# Designing an antibody Fv against a bacterial helix-turn-helix protein

The target is a bacterial helix-turn-helix protein.

Target sequence: MDKKEKIKQDFGSHLQKLRVSKDLSIRKLASRSNLEYSQVQRIEQGKVNITLSTIHALAEGLEISTAELFTY

Starting Fv, with VH and VL each numbered sequentially: VH: QVQLVQSGAEVKKPGSSVKVSCKASGYTFKEFAIHWVRQAPGQGLEWMGVILLIGSDIDYNQRFKGRVTITADESTSTAYMELSSLRSEDTAVYYCARENEEYEALDYWGQGTLVTVSS VL: DIVMTQTPLSLSVTPGQPASISCRSSRSLVSIDGGTNLHWYLQKPGQSPQLLIYKVSNRFIGVPDRFSGSGSGTDFTLKISRVEAEDVGVYYCSQNLFEPITFGQGTKLEIK

Computed backbone of the complex, before any changes:
Amino acid sequence: MDKKEKIKQDFGSHLQKLRVSKDLSIRKLASRSNLEYSQVQRIEQGKVNITLSTIHALAEGLEISTAELFTY
Amino acid sequence: QVQLVQSGAEVKKPGSSVKVSCKASGYTFKEFAIHWVRQAPGQGLEWMGVILLIGSDIDYNQRFKGRVTITADESTSTAYMELSSLRSEDTAVYYCARENEEYEALDYWGQGTLVTVSS
Amino acid sequence: DIVMTQTPLSLSVTPGQPASISCRSSRSLVSIDGGTNLHWYLQKPGQSPQLLIYKVSNRFIGVPDRFSGSGSGTDFTLKISRVEAEDVGVYYCSQNLFEPITFGQGTKLEIK
């Protein structure tokens, strides 16, 4: 697995863990983040190189800092 | 052909439960979410919840206050919706519908299941 | 919950004439990623709902090109350029961006 693919997969796995720890479905997190649910699903699957605005949207939806989003 | 075939009409008493089945065919069952939507007689559409089979992610409309349980059996390509503590206002046609990830819309619907709640 | 408001609630049209249905959402349906999750469904008499238009303006497969959707943000329109007898039914707009998913009240289209 190349480095870019691993980065996306590691983030996706961490996002899923955070979301589950907060008892949120994919659709609930997406709604709170003002993101399409399919985008959140693809991010968790490691299929997306996410944008800065998406990072901030996810952090807002999870009610955590962007720093915590990258602590793994 | 994508097809969703639901179980038959039911007549129930207040306080009981109903479980409606939705058998899918013509596509890879696991790859698409299944929603449940109901329609009271002469009324509009009300979303009840969804199951995303990949990841086993389930979400419910809070209006039902935990009375709804959505499950699926991948081996039979069948989704289920169970509504408990039935009231007369739960009399409705209950639909299952498939969500296409690309469109994020309900592209194919079951034929509907009439559930009548009367004493 | 996001409120979807349709106008008119009932519409009676002479065959061959145009029809227009408006849908307003209580909140912008444009996601951070730029998608607009507004959809239109038709429920013909005695049938299940069927998808007509997804994401504002995209016709679902098999939907005639006399159906078109437009709009942005909070205001959306479904147009039928020439109404035919088979178009009779109740039209619903729906949003699928915010949880819970919500539908408009429906617009009943009848033929005069």

All structures and effects on binding described here are computational predictions, not measurements.

## Step 1: VL L97F

VL L97F leaves the Fv a weaker predicted binder. Leu97, in CDR-L3, rests against target Glu36, and phenylalanine extends that contact to Asn34 and Leu35. CDR-L1 pays for it: VL Ile32 loses target Ser53, while VL Asp33 loses its packing against target Gln39 and its hydrogen bond to Thr54. The ring may be displacing the neighboring loop.

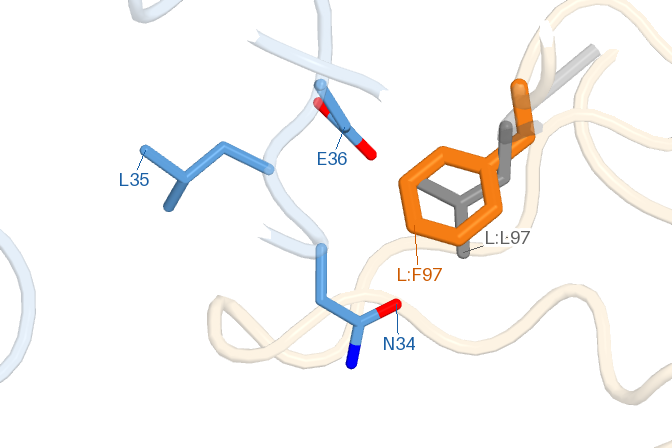
VL L97F beside target Asn34, Leu35 and Glu36, with the old side chain gray, the new one orange and target residues blue. In every panel, a dashed line is a polar contact in that particular model; the discussion ignores those that don't recur across predictions.

## Step 2: VL I101V

With VL I101V, predicted affinity falls sharply. This CDR-L3 isoleucine only grazes target Arg27, yet removing one methyl group leaves no reliable docking arrangement. So slight a contact does not explain the loss.

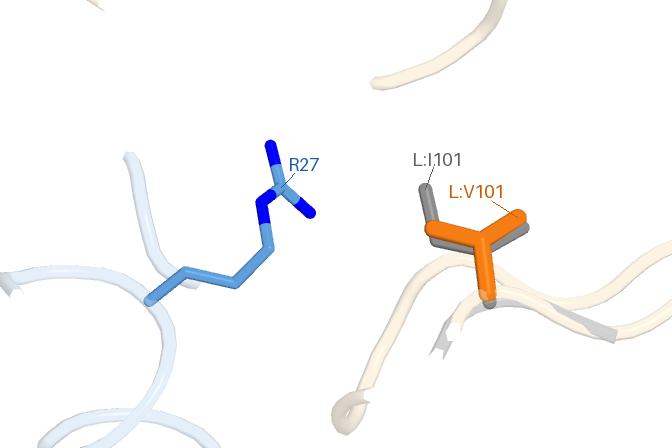
VL I101V overlaid on the earlier pose, near target Arg27.

## Step 3: VH D59N

Honestly, the VH D59N mutant looks like a big step backward in the model. Asp59, in CDR-H2, lies against target Ser25 and forms a salt bridge with Lys28. Asparagine has nearly the same shape but no charge, and the complex becomes uncertain, suggesting that the charge matters.

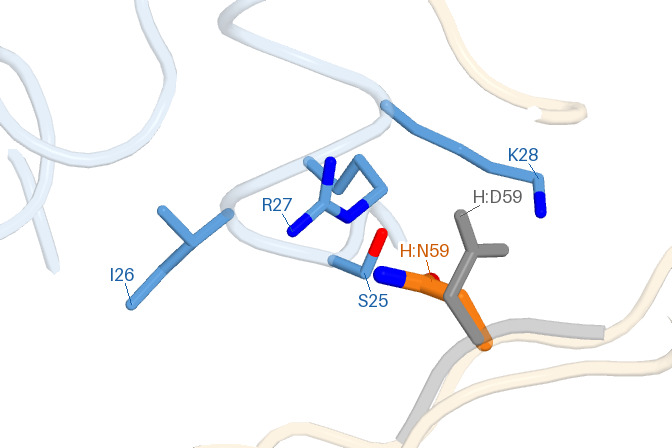
VH D59N overlaid on the earlier pose, with target Ser25, Ile26, Arg27 and Lys28.

## Step 4: VH D59W

The VH D59W variant is predicted to bind far less well than the running best. Tryptophan offers more surface but cannot form the salt bridge to target Lys28, and no convincing placement emerges. Both replacements remove the carboxylate, the likeliest common cause.

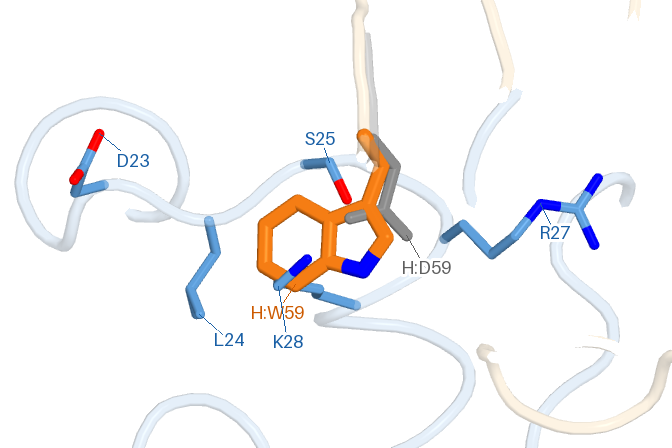
VH D59W overlaid on the earlier pose, among target Asp23, Leu24, Ser25, Arg27 and Lys28.

## Step 5: VH L52W

VH L52W makes for a much weaker binder in the prediction. Leu52, in CDR-H2, just brushes target Ile26. With tryptophan the model cannot settle on a complex, perhaps because the indole needs more room than this spot offers.

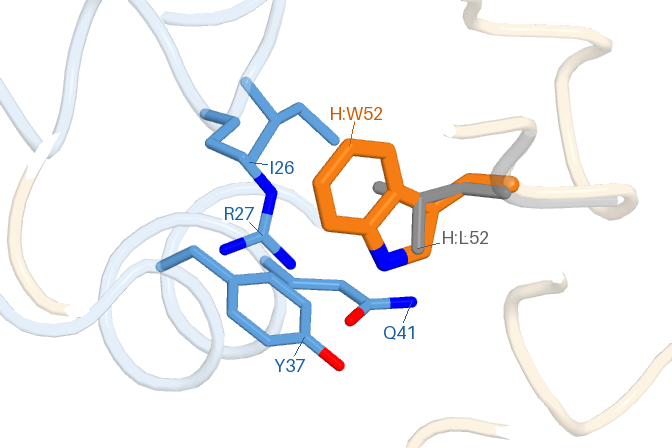
VH L52W overlaid on the earlier pose, with target Ile26, Arg27, Tyr37 and Gln41.

## Step 6: VH D57W

When VH D57W is introduced, computed affinity drops steeply. This CDR-H2 aspartate pairs with target Arg19, lies against Ser25 and Ile26, and hydrogen-bonds to the Ile26 backbone. Tryptophan cannot reproduce that compact polar arrangement, which probably explains why the docking becomes unreliable.

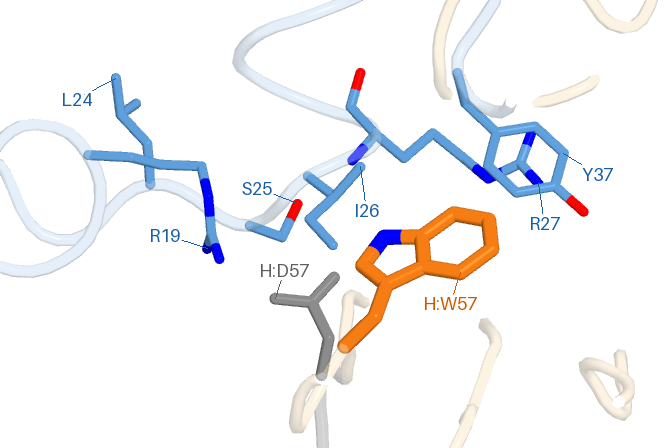
VH D57W overlaid on the earlier pose, near target Arg19, Ser25, Ile26 and Arg27.

## Step 7: VL L97V

The VL L97V mutant looks like a major setback for predicted binding. Valine is shorter than the leucine that meets target Glu36, and it branches closer to the backbone. No dependable pose results. Since the larger phenylalanine also loses ground, the site seems to suit leucine's particular size and shape.

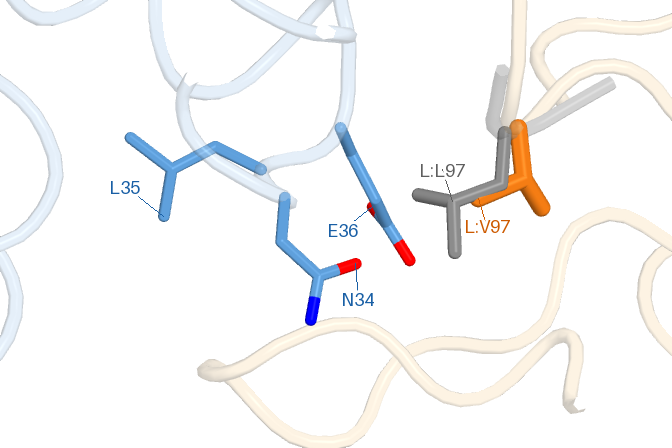
VL L97V with target Asn34, Leu35 and Glu36.

## Step 8: VL F98L

The VL F98L variant is expected to bind much more weakly than the running best. Phe98, in CDR-L3, leans on target Asn34, whereas leucine yields no well-defined complex. The flat ring may supply a surface, or support for its own loop, that leucine cannot.

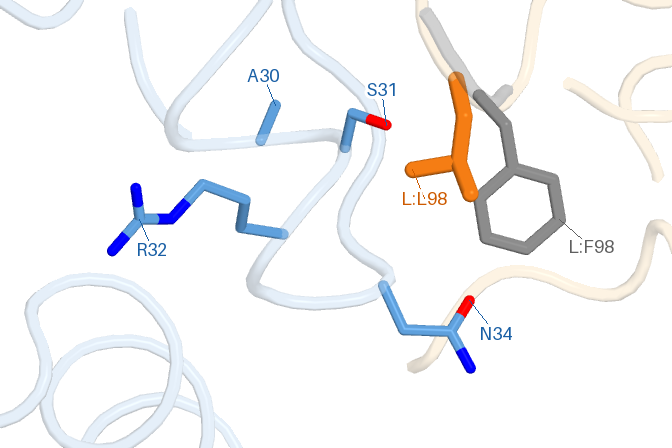
VL F98L overlaid on the earlier pose, with target Ala30, Ser31, Arg32 and Asn34.

## Step 9: VL E99I

VL E99I leaves a far poorer predicted binder. This CDR-L3 glutamate forms a salt bridge with target Lys28, while its backbone hydrogen-bonds to target Ser31. Isoleucine takes away the charge, and the binding geometry becomes uncertain. Lys28 appears to need acidic partners from both chains.

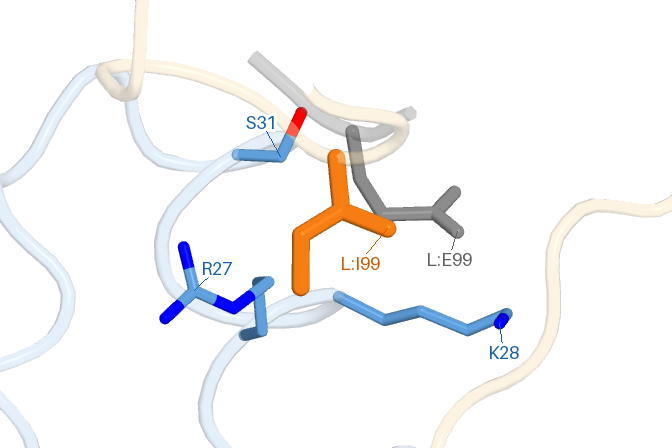
VL E99I overlaid on the earlier pose, beside target Arg27, Lys28 and Ser31.

## Step 10: VL N96S

With VL N96S, predicted affinity rises. Asn96, in CDR-L3, hydrogen-bonds to target Arg27, which the smaller serine hardly reaches. VL Ile32 also loses target Ser53, and VL Asp33 gives up its hydrogen bonds to target Gln39 and Thr54, ending up near the like-charged Glu36. These contacts do not account for the gain. The mutation is carried forward into the running best.

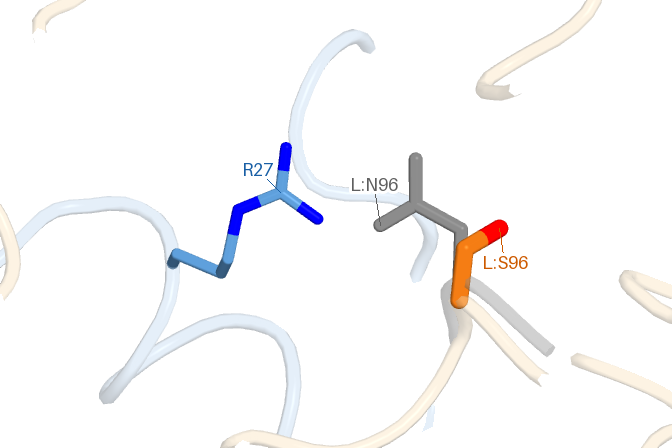
VL N96S beside target Arg27.

## Step 11: VL L97F

On the Ser96 background, VL L97F looks like a large step backward in the model. Phenylalanine trades leucine's contact with target Glu36 for Asn34 and Leu35. VL Asn37 also loses Glu36, and VH Trp47 loses target Arg27. VL Asp33 is no longer close to Glu36, but any relief is evidently insufficient. Leucine again seems the better fit.

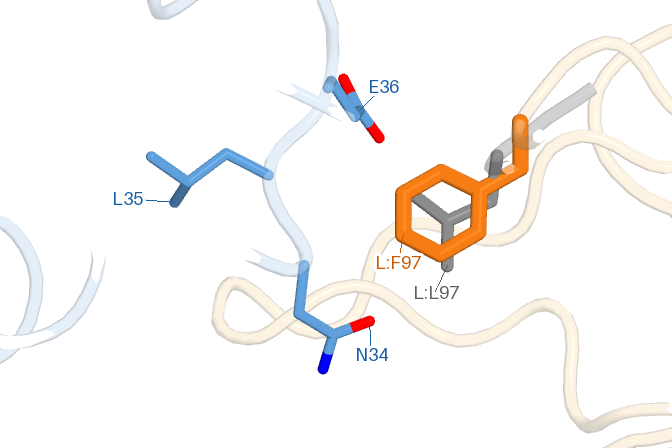
VL L97F with target Asn34, Leu35 and Glu36.

## Step 12: VL D33Q

The VL D33Q variant is predicted to bind more tightly than the running best. Asp33, in CDR-L1, holds a negative charge close to target Glu36. Neutral, longer glutamine packs against target Leu35, Glu36 and Gln39, and hydrogen-bonds to the Glu36 backbone. Exchanging repulsion for these contacts plausibly outweighs the packing lost between VL Asn37 and target Glu36, and between VL Phe98 and target Asn34. Gln33 joins Ser96 in the running best.

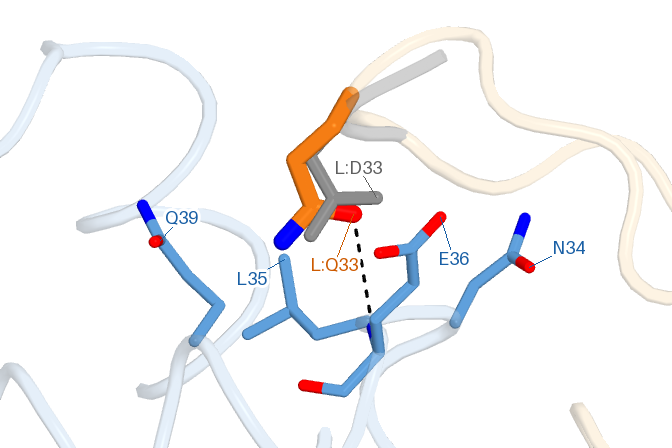
VL D33Q among target Asn34, Leu35, Glu36 and Gln39.

## Step 13: VH G55L

VH G55L gives a stronger predicted binder. Gly55, in CDR-H2, makes no consistent contact, whereas leucine reaches target Ile26, Gln41 and Gln45, all on helices. Neighboring VH Ile54 now meets Gln45 too, although VH Trp47 loses target Arg27. The gain probably comes from covering unused surface, including the hydrophobic Ile26. Leu55 is kept.

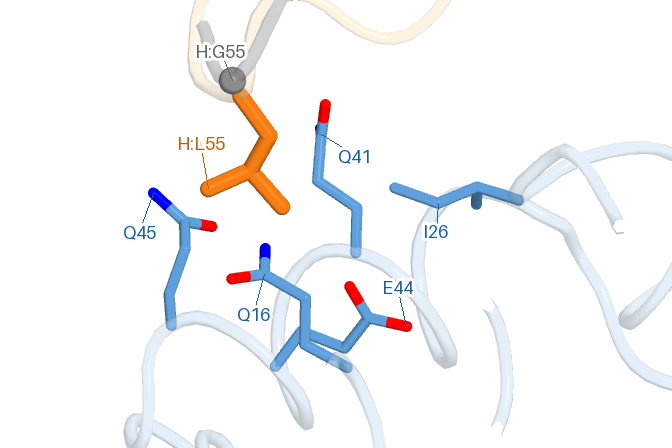
VH G55L with target Gln16, Ile26, Gln41, Glu44 and Gln45.

## Step 14: VL G35R

After VL G35R, computed affinity holds about steady. Gly35, in CDR-L1, is only marginally in contact with target Glu36. Arginine packs against that glutamate without forming a salt bridge, and VL Gln33 loses target Leu35. The changes may simply cancel, and glycine stays.

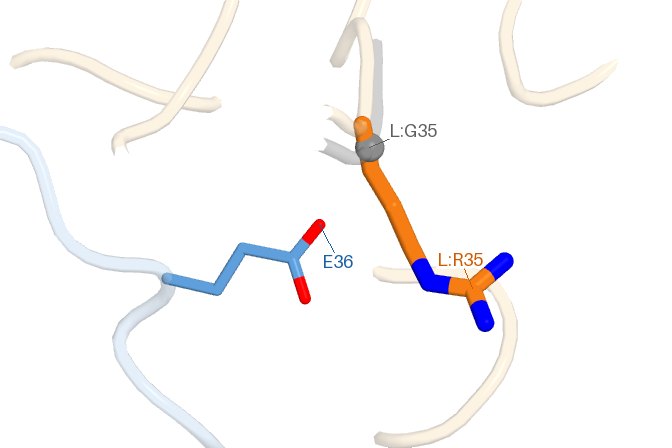
VL G35R beside target Glu36.

## Step 15: VL G35A

Honestly, the VL G35A mutant looks like a wash in the prediction. Alanine skims target Glu36 just as glycine does. With small and large replacements both tolerated, this position seems peripheral, and the running best is unchanged.

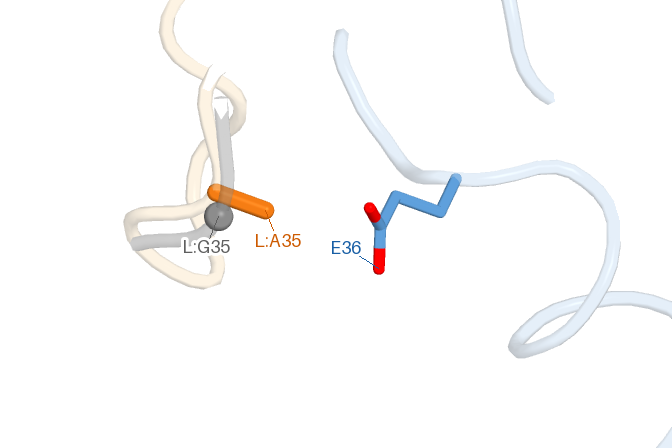
VL G35A beside target Glu36.

## Step 16: VL S31R

The VL S31R variant is expected to bind far more weakly than the running best. In CDR-L1, serine's glancing contacts with target Asn34 and Glu36 give way to packing and a salt bridge with Glu36. However, VH Glu104 loses its packing against Glu36, VH Tyr60 loses its backbone hydrogen bond to target Lys28, and VH Asp59 shifts its packing from target Arg27 to Lys28. The long arginine may gain its ion pair by pushing the wider interface out of position.

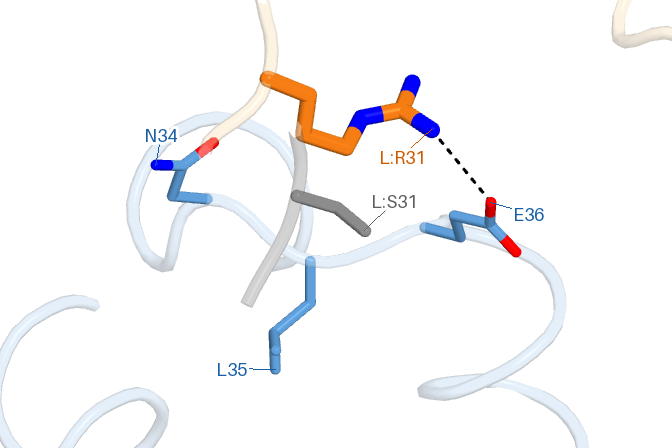
VL S31R with target Asn34, Leu35 and Glu36.

## The overall best

The best design combines VL N96S, VL D33Q and VH G55L. It is predicted to bind far better than the starting Fv, with a confidently modelled interface.

Final sequence: VH: QVQLVQSGAEVKKPGSSVKVSCKASGYTFKEFAIHWVRQAPGQGLEWMGVILLILSDIDYNQRFKGRVTITADESTSTAYMELSSLRSEDTAVYYCARENEEYEALDYWGQGTLVTVSS VL: DIVMTQTPLSLSVTPGQPASISCRSSRSLVSIQGGTNLHWYLQKPGQSPQLLIYKVSNRFIGVPDRFSGSGSGTDFTLKISRVEAEDVGVYYCSQSLFEPITFGQGTKLEIK

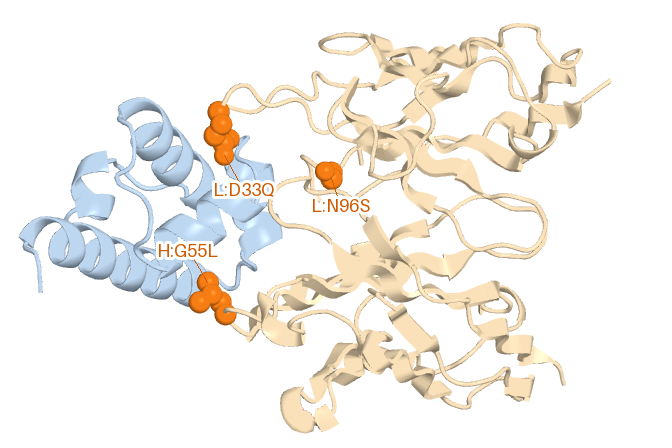
The final complex, with the target pale blue, the Fv pale orange and side chains that differ from the start as orange spheres.

## What this target wants

The predictions favor acidic side chains facing the target's basic residues: VH Asp57 at Arg19, and VH Asp59 and VL Glu99 at Lys28. VH Glu99 at target Arg27 and VH Glu101 at target Arg42 follow the same pattern, though neither is tested by mutation.

Around target Ile26, Gln41 and Gln45, they favor moderate aliphatic packing, supplied by VH Leu52, Ile54 and Leu55. Near target Glu36, which already pairs with VL Lys55, they prefer neutral glutamine to aspartate at VL 33 and a small residue at VL 31, while VL 35 is permissive. In CDR-L3, they favor a small serine at 96 while retaining Leu97, Phe98 and Ile101.

The changes to avoid are neutralizing the partners of target Arg19 and Lys28, putting tryptophan at VH 52, 57 or 59, and resizing the CDR-L3 hydrophobic residues. An added contact, even a salt bridge, can still lower predicted affinity when the surrounding interface gives way.